Engineer: The target is a DUF416 family protein from Myroides.

Target sequence: MVCSNLPWVFSKKLYVDPSTFHSELEKCYQSIATNKNLSLTNDQAIINYPEIIVQYQAWITTLDDLLACEDLLDGEDITEEDPDDENGCYLVEIQATLTAANLQYFTIGELLFKIHNLLSNKNLNEVNTFDSISLGEVDEIPIYYLNCK

Starting minibinder: DKLMERYERMKGRRSPEQQADPGFLSQQEYFLKVVIKQARKKGKSQEVIDSYEAELRRVQALKAQ

The predicted pose of the binder on its target:
């Protein structure tokens, strides 16, 4: 599916205004662009579904760090697991349900904005740069894997 | 070992083509380093740790391609 030449670094900086995020994303794109032909294509559909599940790896301190749209994978239960001694956190896989604003498709800008906000309250590690998003299972709601480097 | 089970489930959900994705391999490498560090702190046998390090070497070799 989608591999982007867009090395966006996820961080704890919360973006409330999508336009501010898109401006920063454009700066990221321009920092690696060899050609000035086009800005980042903010109006192109990269995922033609109105609703998707994104699956990603993250550190959480407690289950309270999970947002309303987030769940651990089926059968995961951190209550019987010891946290990592050095940071007191749990390294888990999370699924989040995302709905496109236009109820038709996601652009890369909207997708990364929403993923960034999901990750902004998680503990981050050095594997924090967007690499790609790949289609996994396709059922009623497709699951996409977030790959970071 | 809950972390290693989690690692295997994540890997198993992906096709062989997706398992070769550079970003996924970077995440696997990081995850395995966490697994190994935790296994050492918990005093797992050297046999167990060696098996985890073998998997780490496999991932690192794939990254180098």
């Amino acid at each position: 599916m989608v591999c982007s030449n867009l090395p966006w670094v996820f961080s704890k900086k919360l973006y409330v205004d999508p336009s501010t995020f898109h401006s920063e994303l454009e700066k990221c794109y321009q920092s690696i662009a060899t050609n000035k032909n086009l800005s980042l294509t903010n109006d192109q559909a990269i995922i033609n579904y109105p609703e998707i599940i994104v699956q990603y790896q993250a550190w959480i301190t407690t289950l309270d760090d999970l947002l309303a749209c987030e769940d651990l994978l089926d059968g995961e239960d951190i209550t019987e697991e010891d946290p990592d001694d050095e940071n007191g956190c749990y390294l888990v896989e999370i699924q989040a349900t995302l709905t496109a604003a236009n109820l038709q498709y996601f652009t890369i800008g909207e997708l990364l904005f929403k993923i960034h906000n999901l990750l902004s309250n998680k503990n981050l590690n050095e594997v924090n740069t967007f690499d790609s998003i790949s289609l996994g299972e396709v059922d009623e709601i497709p699951i996409y894997y977030l790959n970071c480097k | 070992d809950k972390l290693m089970e989690r690692y295997e489930r994540m890997k198993g959900r992906r096709s062989p083509e997706q398992q070769a994705d550079p970003g996924f391999l970077s995440q696997q490498e990081y995850f395995l380093k966490v697994v190994i560090k935790q296994a050492r702190k918990k005093g797992k046998s050297q046999e167990v740790i060696d098996s985890y390090e073998a998997e780490l070497r496999r991932v690192q070799a794939l990254k180098a391609q």

Analyst: Every structure and outcome discussed here is computed, and none is measured.

Engineer: What does M10W do in the binder's first helix?

Analyst: It is expected to enhance affinity. Like methionine, tryptophan rests against target E93, and its broad ring may cover that strand surface better. Binder R13 also gains a salt bridge to E93 and contact with target L73, while binder R6 loses touch with target V92. This variant becomes the parent.

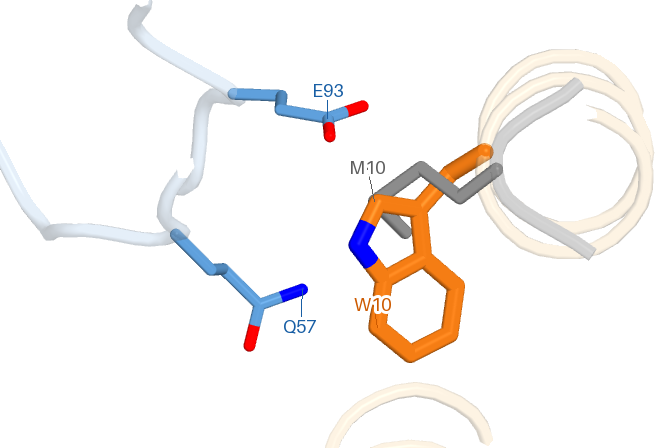
M10W near target Q57 and E93, with the old side chain gray, the new one orange and target residues blue. Only one of the repeated predictions is pictured each time, with dashes for its possible hydrogen bonds; the text goes by what most predictions agree on, which may be fewer bonds.

Engineer: What about R13I, in the same helix?

Analyst: Expect a large reduction in affinity. Arginine lies against target L73 and E93, forms a salt bridge with E93 and hydrogen-bonds to the D74 backbone. Isoleucine keeps the backbone hydrogen bond to target Y145 and leans on that residue, but gives up the rest. It probably lacks both the reach and the charge for this acidic patch.

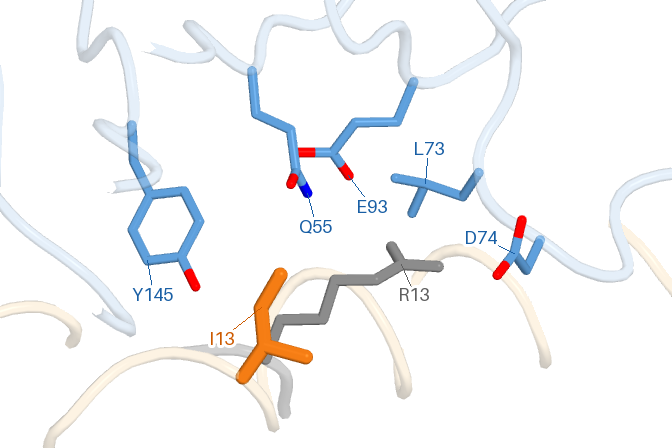
R13I with target L73, D74, E93 and Y145.

Engineer: How does K37H fare in the third helix?

Analyst: This is expected to reduce affinity sharply. Lysine forms salt bridges with target D84 and E86, whereas histidine sits against E126 and V127, with the binder in a different pose. A shorter, mostly neutral side chain seems unable to hold that acidic loop.

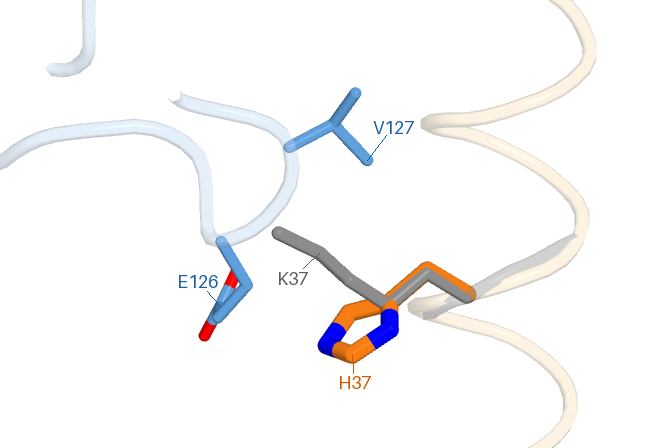
K37H near target E126 and V127, with the parent laid onto the variant's pose.

Engineer: And K2Q, near the binder's N-terminus?

Analyst: Affinity is expected to fall. Lysine touches target E81, while glutamine finds no lasting partner. Binder R13 also loses its E93 salt bridge, and binder Q27 no longer packs against target N147 and C148. Positive charge may help settle this end of the helix beside the target's acidic residues.

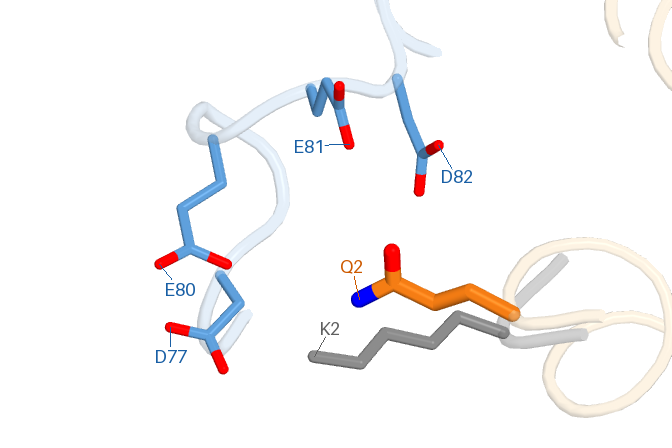
K2Q with target D77, E80, E81 and D82.

Engineer: What comes of F31Y, in the third helix?

Analyst: It is predicted to reduce affinity. Both rings lie against target Q57 and L91, so the local contacts do not explain the drop. Possibly the added hydroxyl is partly buried without a hydrogen bond to compensate.

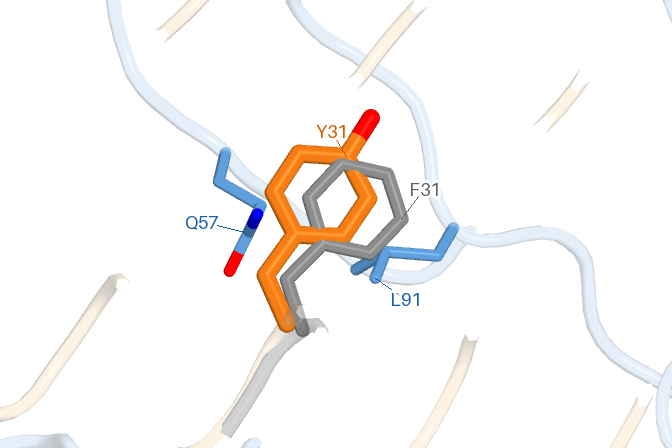
F31Y beside target Q57 and L91.

Engineer: And V34N, one turn farther along?

Analyst: Much lower affinity is expected. Valine nestles against target W59 and L91, and asparagine retains only W59. Its amide is likely a poor match for these hydrophobic neighbours, since it must shed water to sit there.

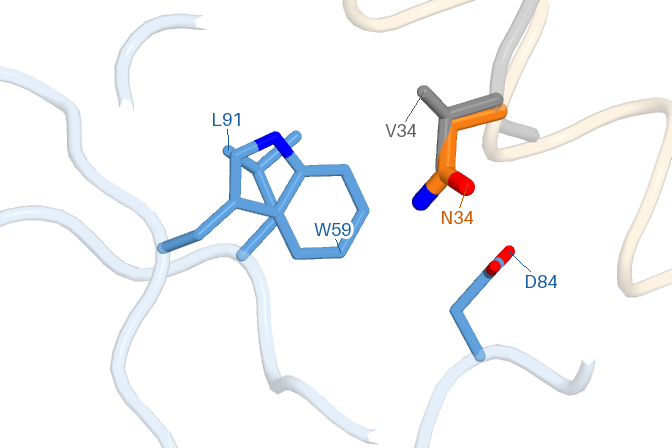
V34N with target W59, D84 and L91.

Engineer: What happens with F24L, near the start of that helix?

Analyst: The prediction is a steep loss of affinity. Either side chain only grazes target N147, so direct contacts offer little explanation. Phenylalanine might instead help the binder hold its own shape.

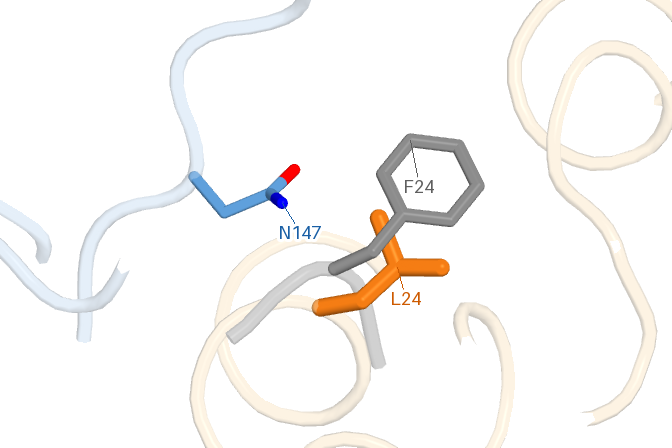
F24L beside target N147.

Engineer: How about Q18E, in the second helix?

Analyst: It is expected to reduce affinity greatly. Glutamine hydrogen-bonds to the backbone of target L135 and rests on Y145, and glutamate keeps only the latter contact. The two have nearly the same shape, but a carboxylate cannot donate a hydrogen bond to a backbone carbonyl, which may account for the loss. Binder G23 also loses its backbone hydrogen bond to target D131.

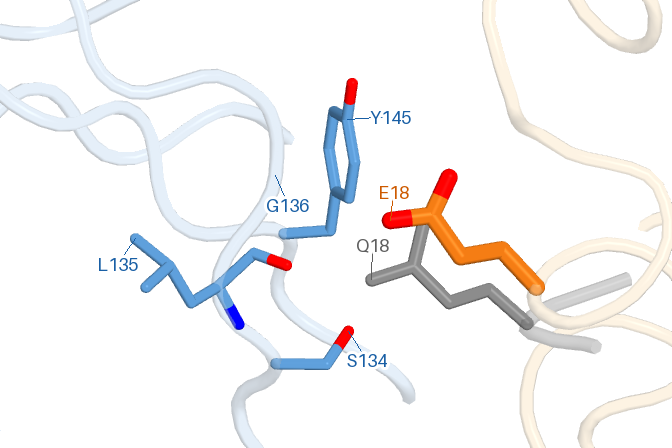
Q18E with target S134, L135, G136 and Y145.

Engineer: And Q18F at the same position?

Analyst: Here too, expected affinity drops sharply. The variant has no reliable placement on the target, so its contacts cannot be read. Like glutamate, phenylalanine cannot donate the hydrogen bond to target L135, and its bulk may add to the difficulty.

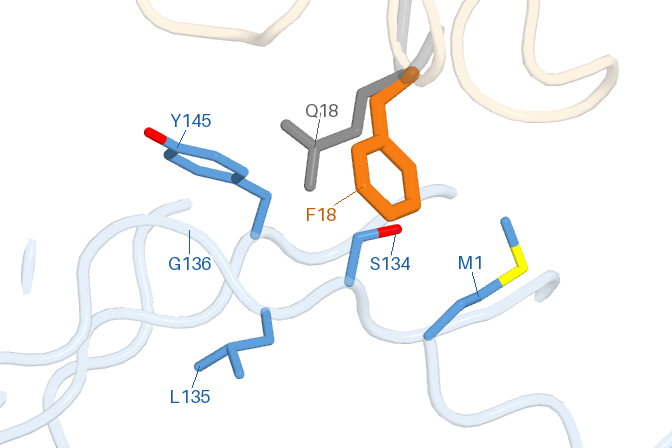
Q18F overlaid on the parent's pose, near target S134, L135, G136 and Y145.

Engineer: What does R14K do in the loop after the first helix?

Analyst: A large reduction in affinity is expected. Arginine lies against target Y145, but with lysine no dependable binding arrangement emerges. Since the charge is preserved, the inference is that arginine's length or its flat guanidinium group matters beside that aromatic ring.

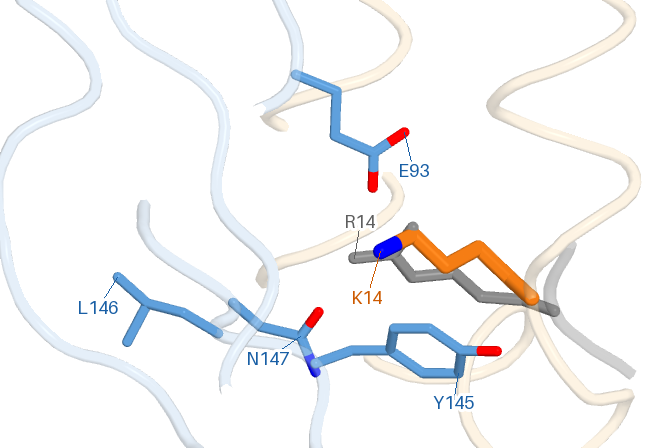
R14K overlaid on the parent's pose, near target E93, Y145 and N147.

Engineer: What about Q27A, in the third helix?

Analyst: It is expected to weaken binding markedly. Glutamine fits against target N147 and C148 and hydrogen-bonds to the C148 backbone. The alanine variant's position on the target is uncertain. A methyl group offers neither that reach nor that hydrogen bond, so an anchor on the target's final strand is probably lost.

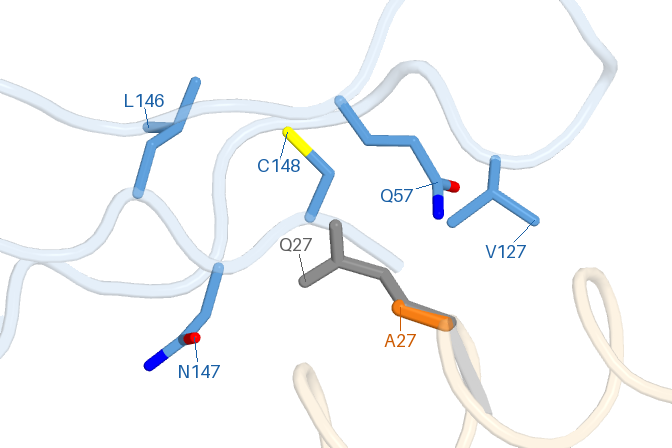
Q27A overlaid on the parent's pose, near target Q57, N147 and C148.

Engineer: And K41E, farther down that helix?

Analyst: Reduced affinity is the expectation. Lysine merely brushes target D85, while glutamate puts a negative charge close to E86. Repulsion from that acidic loop is the likely cause, showing how a residue with little direct contact can still matter.

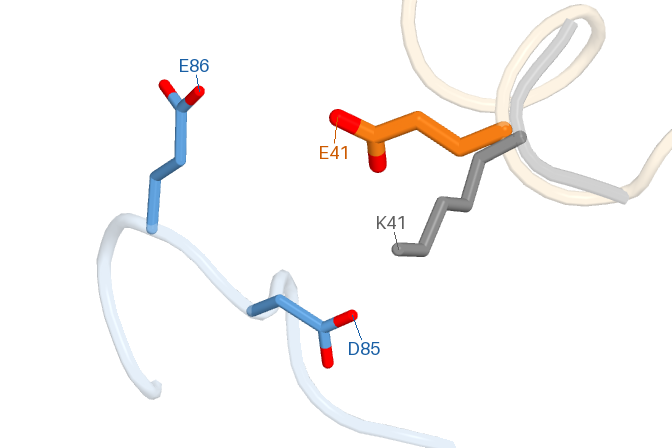
K41E beside target D85 and E86.

Engineer: How does F24I compare with the parent?

Analyst: It is expected to reduce affinity, though less than leucine does. Isoleucine makes fuller contact with target N147 than phenylalanine. However, binder Q27 loses its packing on N147 and C148 and its hydrogen bond to the C148 backbone, bonding to target Q57 instead. That rearrangement may outweigh the added contact.

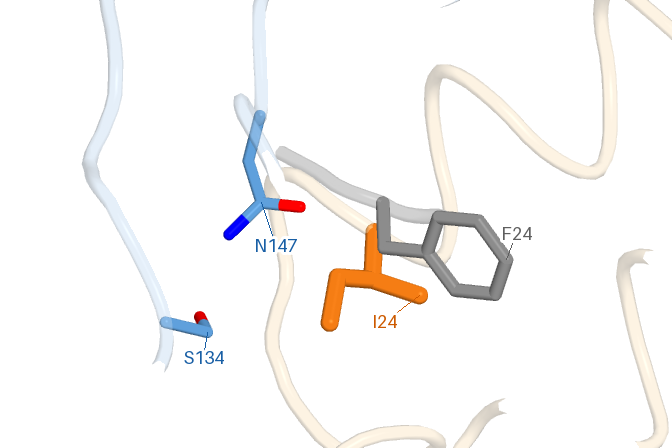
F24I with target S134 and N147.

Engineer: And F24A?

Analyst: Predicted affinity declines, again less than with leucine. Alanine, like phenylalanine, hardly reaches target N147. All three replacements trail the parent, which suggests a role for the aromatic ring, but neither size nor contacts explain their order.

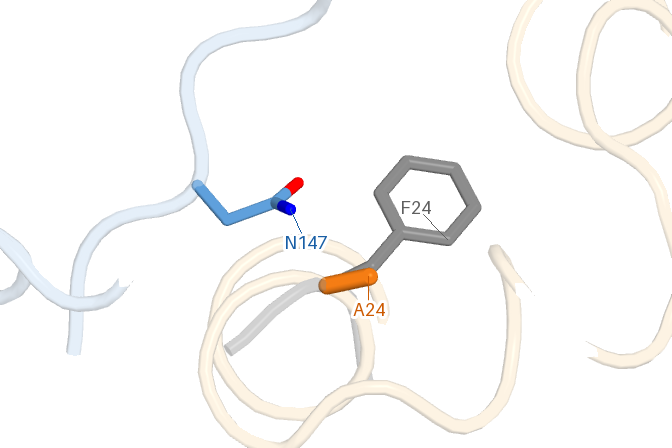
F24A beside target N147.

Engineer: What is the effect of R14M in the loop?

Analyst: It is expected to reduce affinity substantially. Methionine loses arginine's contact with target Y145 and only skims N147. The backbone hydrogen bonds from binder R13 to target Y145 and from binder G23 to target D131 also disappear. Together with the lysine result, this suggests that neither a long chain nor charge can substitute for the guanidinium group.

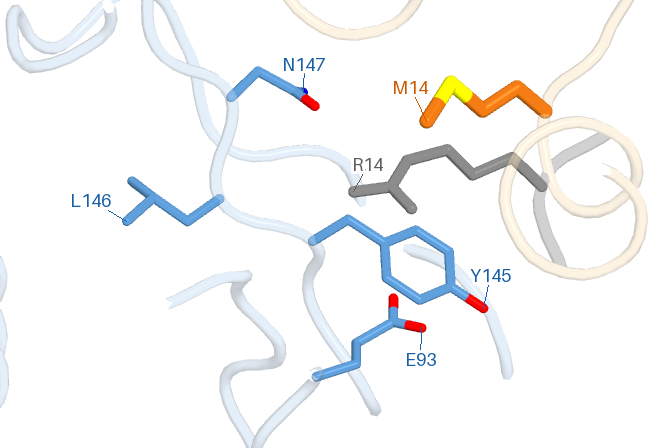
R14M with target E93, Y145, L146 and N147.

Engineer: What does R6Y do in the first helix?

Analyst: Affinity is expected to be enhanced. Arginine forms a salt bridge with target E76 and a hydrogen bond to the L91 backbone. Tyrosine instead lies on L91 and V92 and hydrogen-bonds to Q57, and the pose shifts. Binder R13 now pairs with target E76, and binder R14 with E93.

Some hydrogen bonds are lost: binder R13 to target Y145, Q18 to L135, and G23 to D131. The ring's packing and the new salt bridges plausibly more than compensate. This variant, M10W+R6Y relative to the start, becomes the parent.

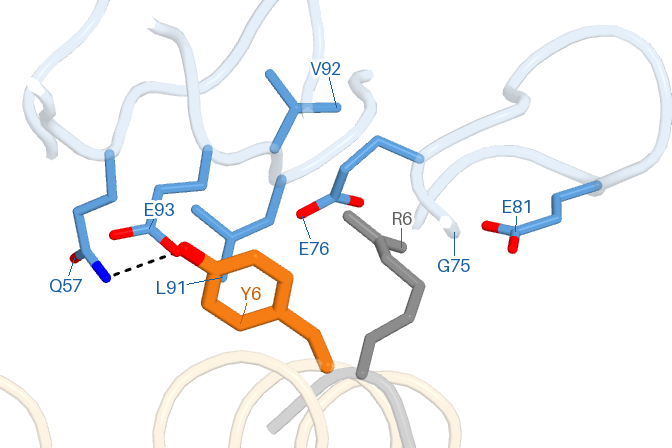
R6Y with target Q57, E76, L91, V92 and E93.

Engineer: How does W10K fare on that parent?

Analyst: Expected affinity falls steeply. Tryptophan spans target Q57 and E93, while the lysine variant cannot be placed with confidence. Lysine could in principle pair with E93, but the results for methionine, tryptophan and lysine suggest that this site values broad nonpolar coverage over another charge.

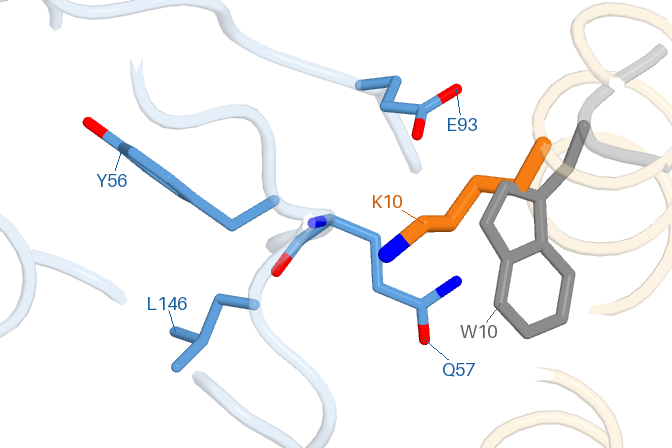
W10K overlaid on the parent's pose, near target Y56, Q57, E93 and L146.

Engineer: And Y6H?

Analyst: It is expected to reduce affinity. Histidine keeps tyrosine's contacts with target Q57, L91 and V92, and even adds a hydrogen bond to the L91 backbone. Farther away, binder V34 loses contact with target V127, and binder Q38 trades its hydrogen bond to N125 for contact with E86. The local contacts do not explain the decline, though the smaller, more polar ring may cover the surface less well.

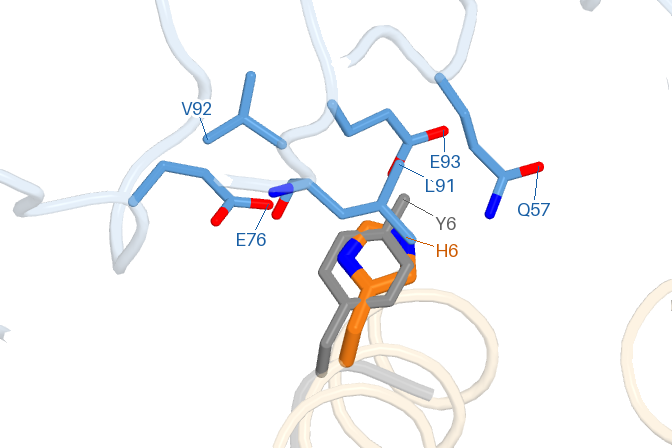
Y6H with target Q57, E76, L91, V92 and E93.

Engineer: Which design is best overall?

Analyst: The one carrying R6Y+M10W. Its interface is modelled with confidence, and its predicted affinity is far above that of the start.

Final sequence: DKLMEYYERWKGRRSPEQQADPGFLSQQEYFLKVVIKQARKKGKSQEVIDSYEAELRRVQALKAQ

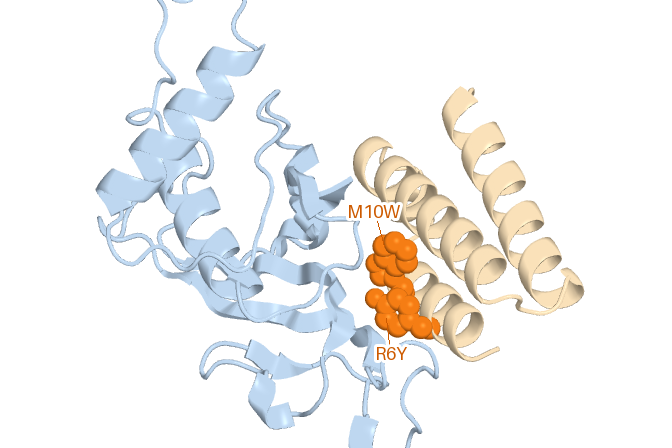
The final complex, with the target pale blue, the binder pale orange and the side chains that differ from the start as orange spheres.

Engineer: What does this target want from a binder?

Analyst: The predictions favor aromatic side chains over the target's strand surface at Q57 and L91 to E93: tyrosine at binder position 6, tryptophan at 10 and phenylalanine at 31. Around them, they favor positive charge facing acidic target residues. Binder R13 pairs with E76 and E93, R14 pairs with E93 while resting on Y145, and lysine is preferred at 2, 37 and 41.

Glutamine suits binder position 27, where it hydrogen-bonds to the target's C148 backbone, and position 18, beside Y145. Nonpolar valine is favored at 34, and phenylalanine at 24 despite its scant contact. Those preferences, like most of the others, come from before the R6Y pose shift, after which binder V34 and K37 both meet target E126.

The predictions argue against acidic residues at 18 or 41, more polar replacements at 6, 10, 31 or 34, and shortening the side chains at 13 or 27. Even conservative swaps, such as R14K or F31Y, are expected to cost affinity.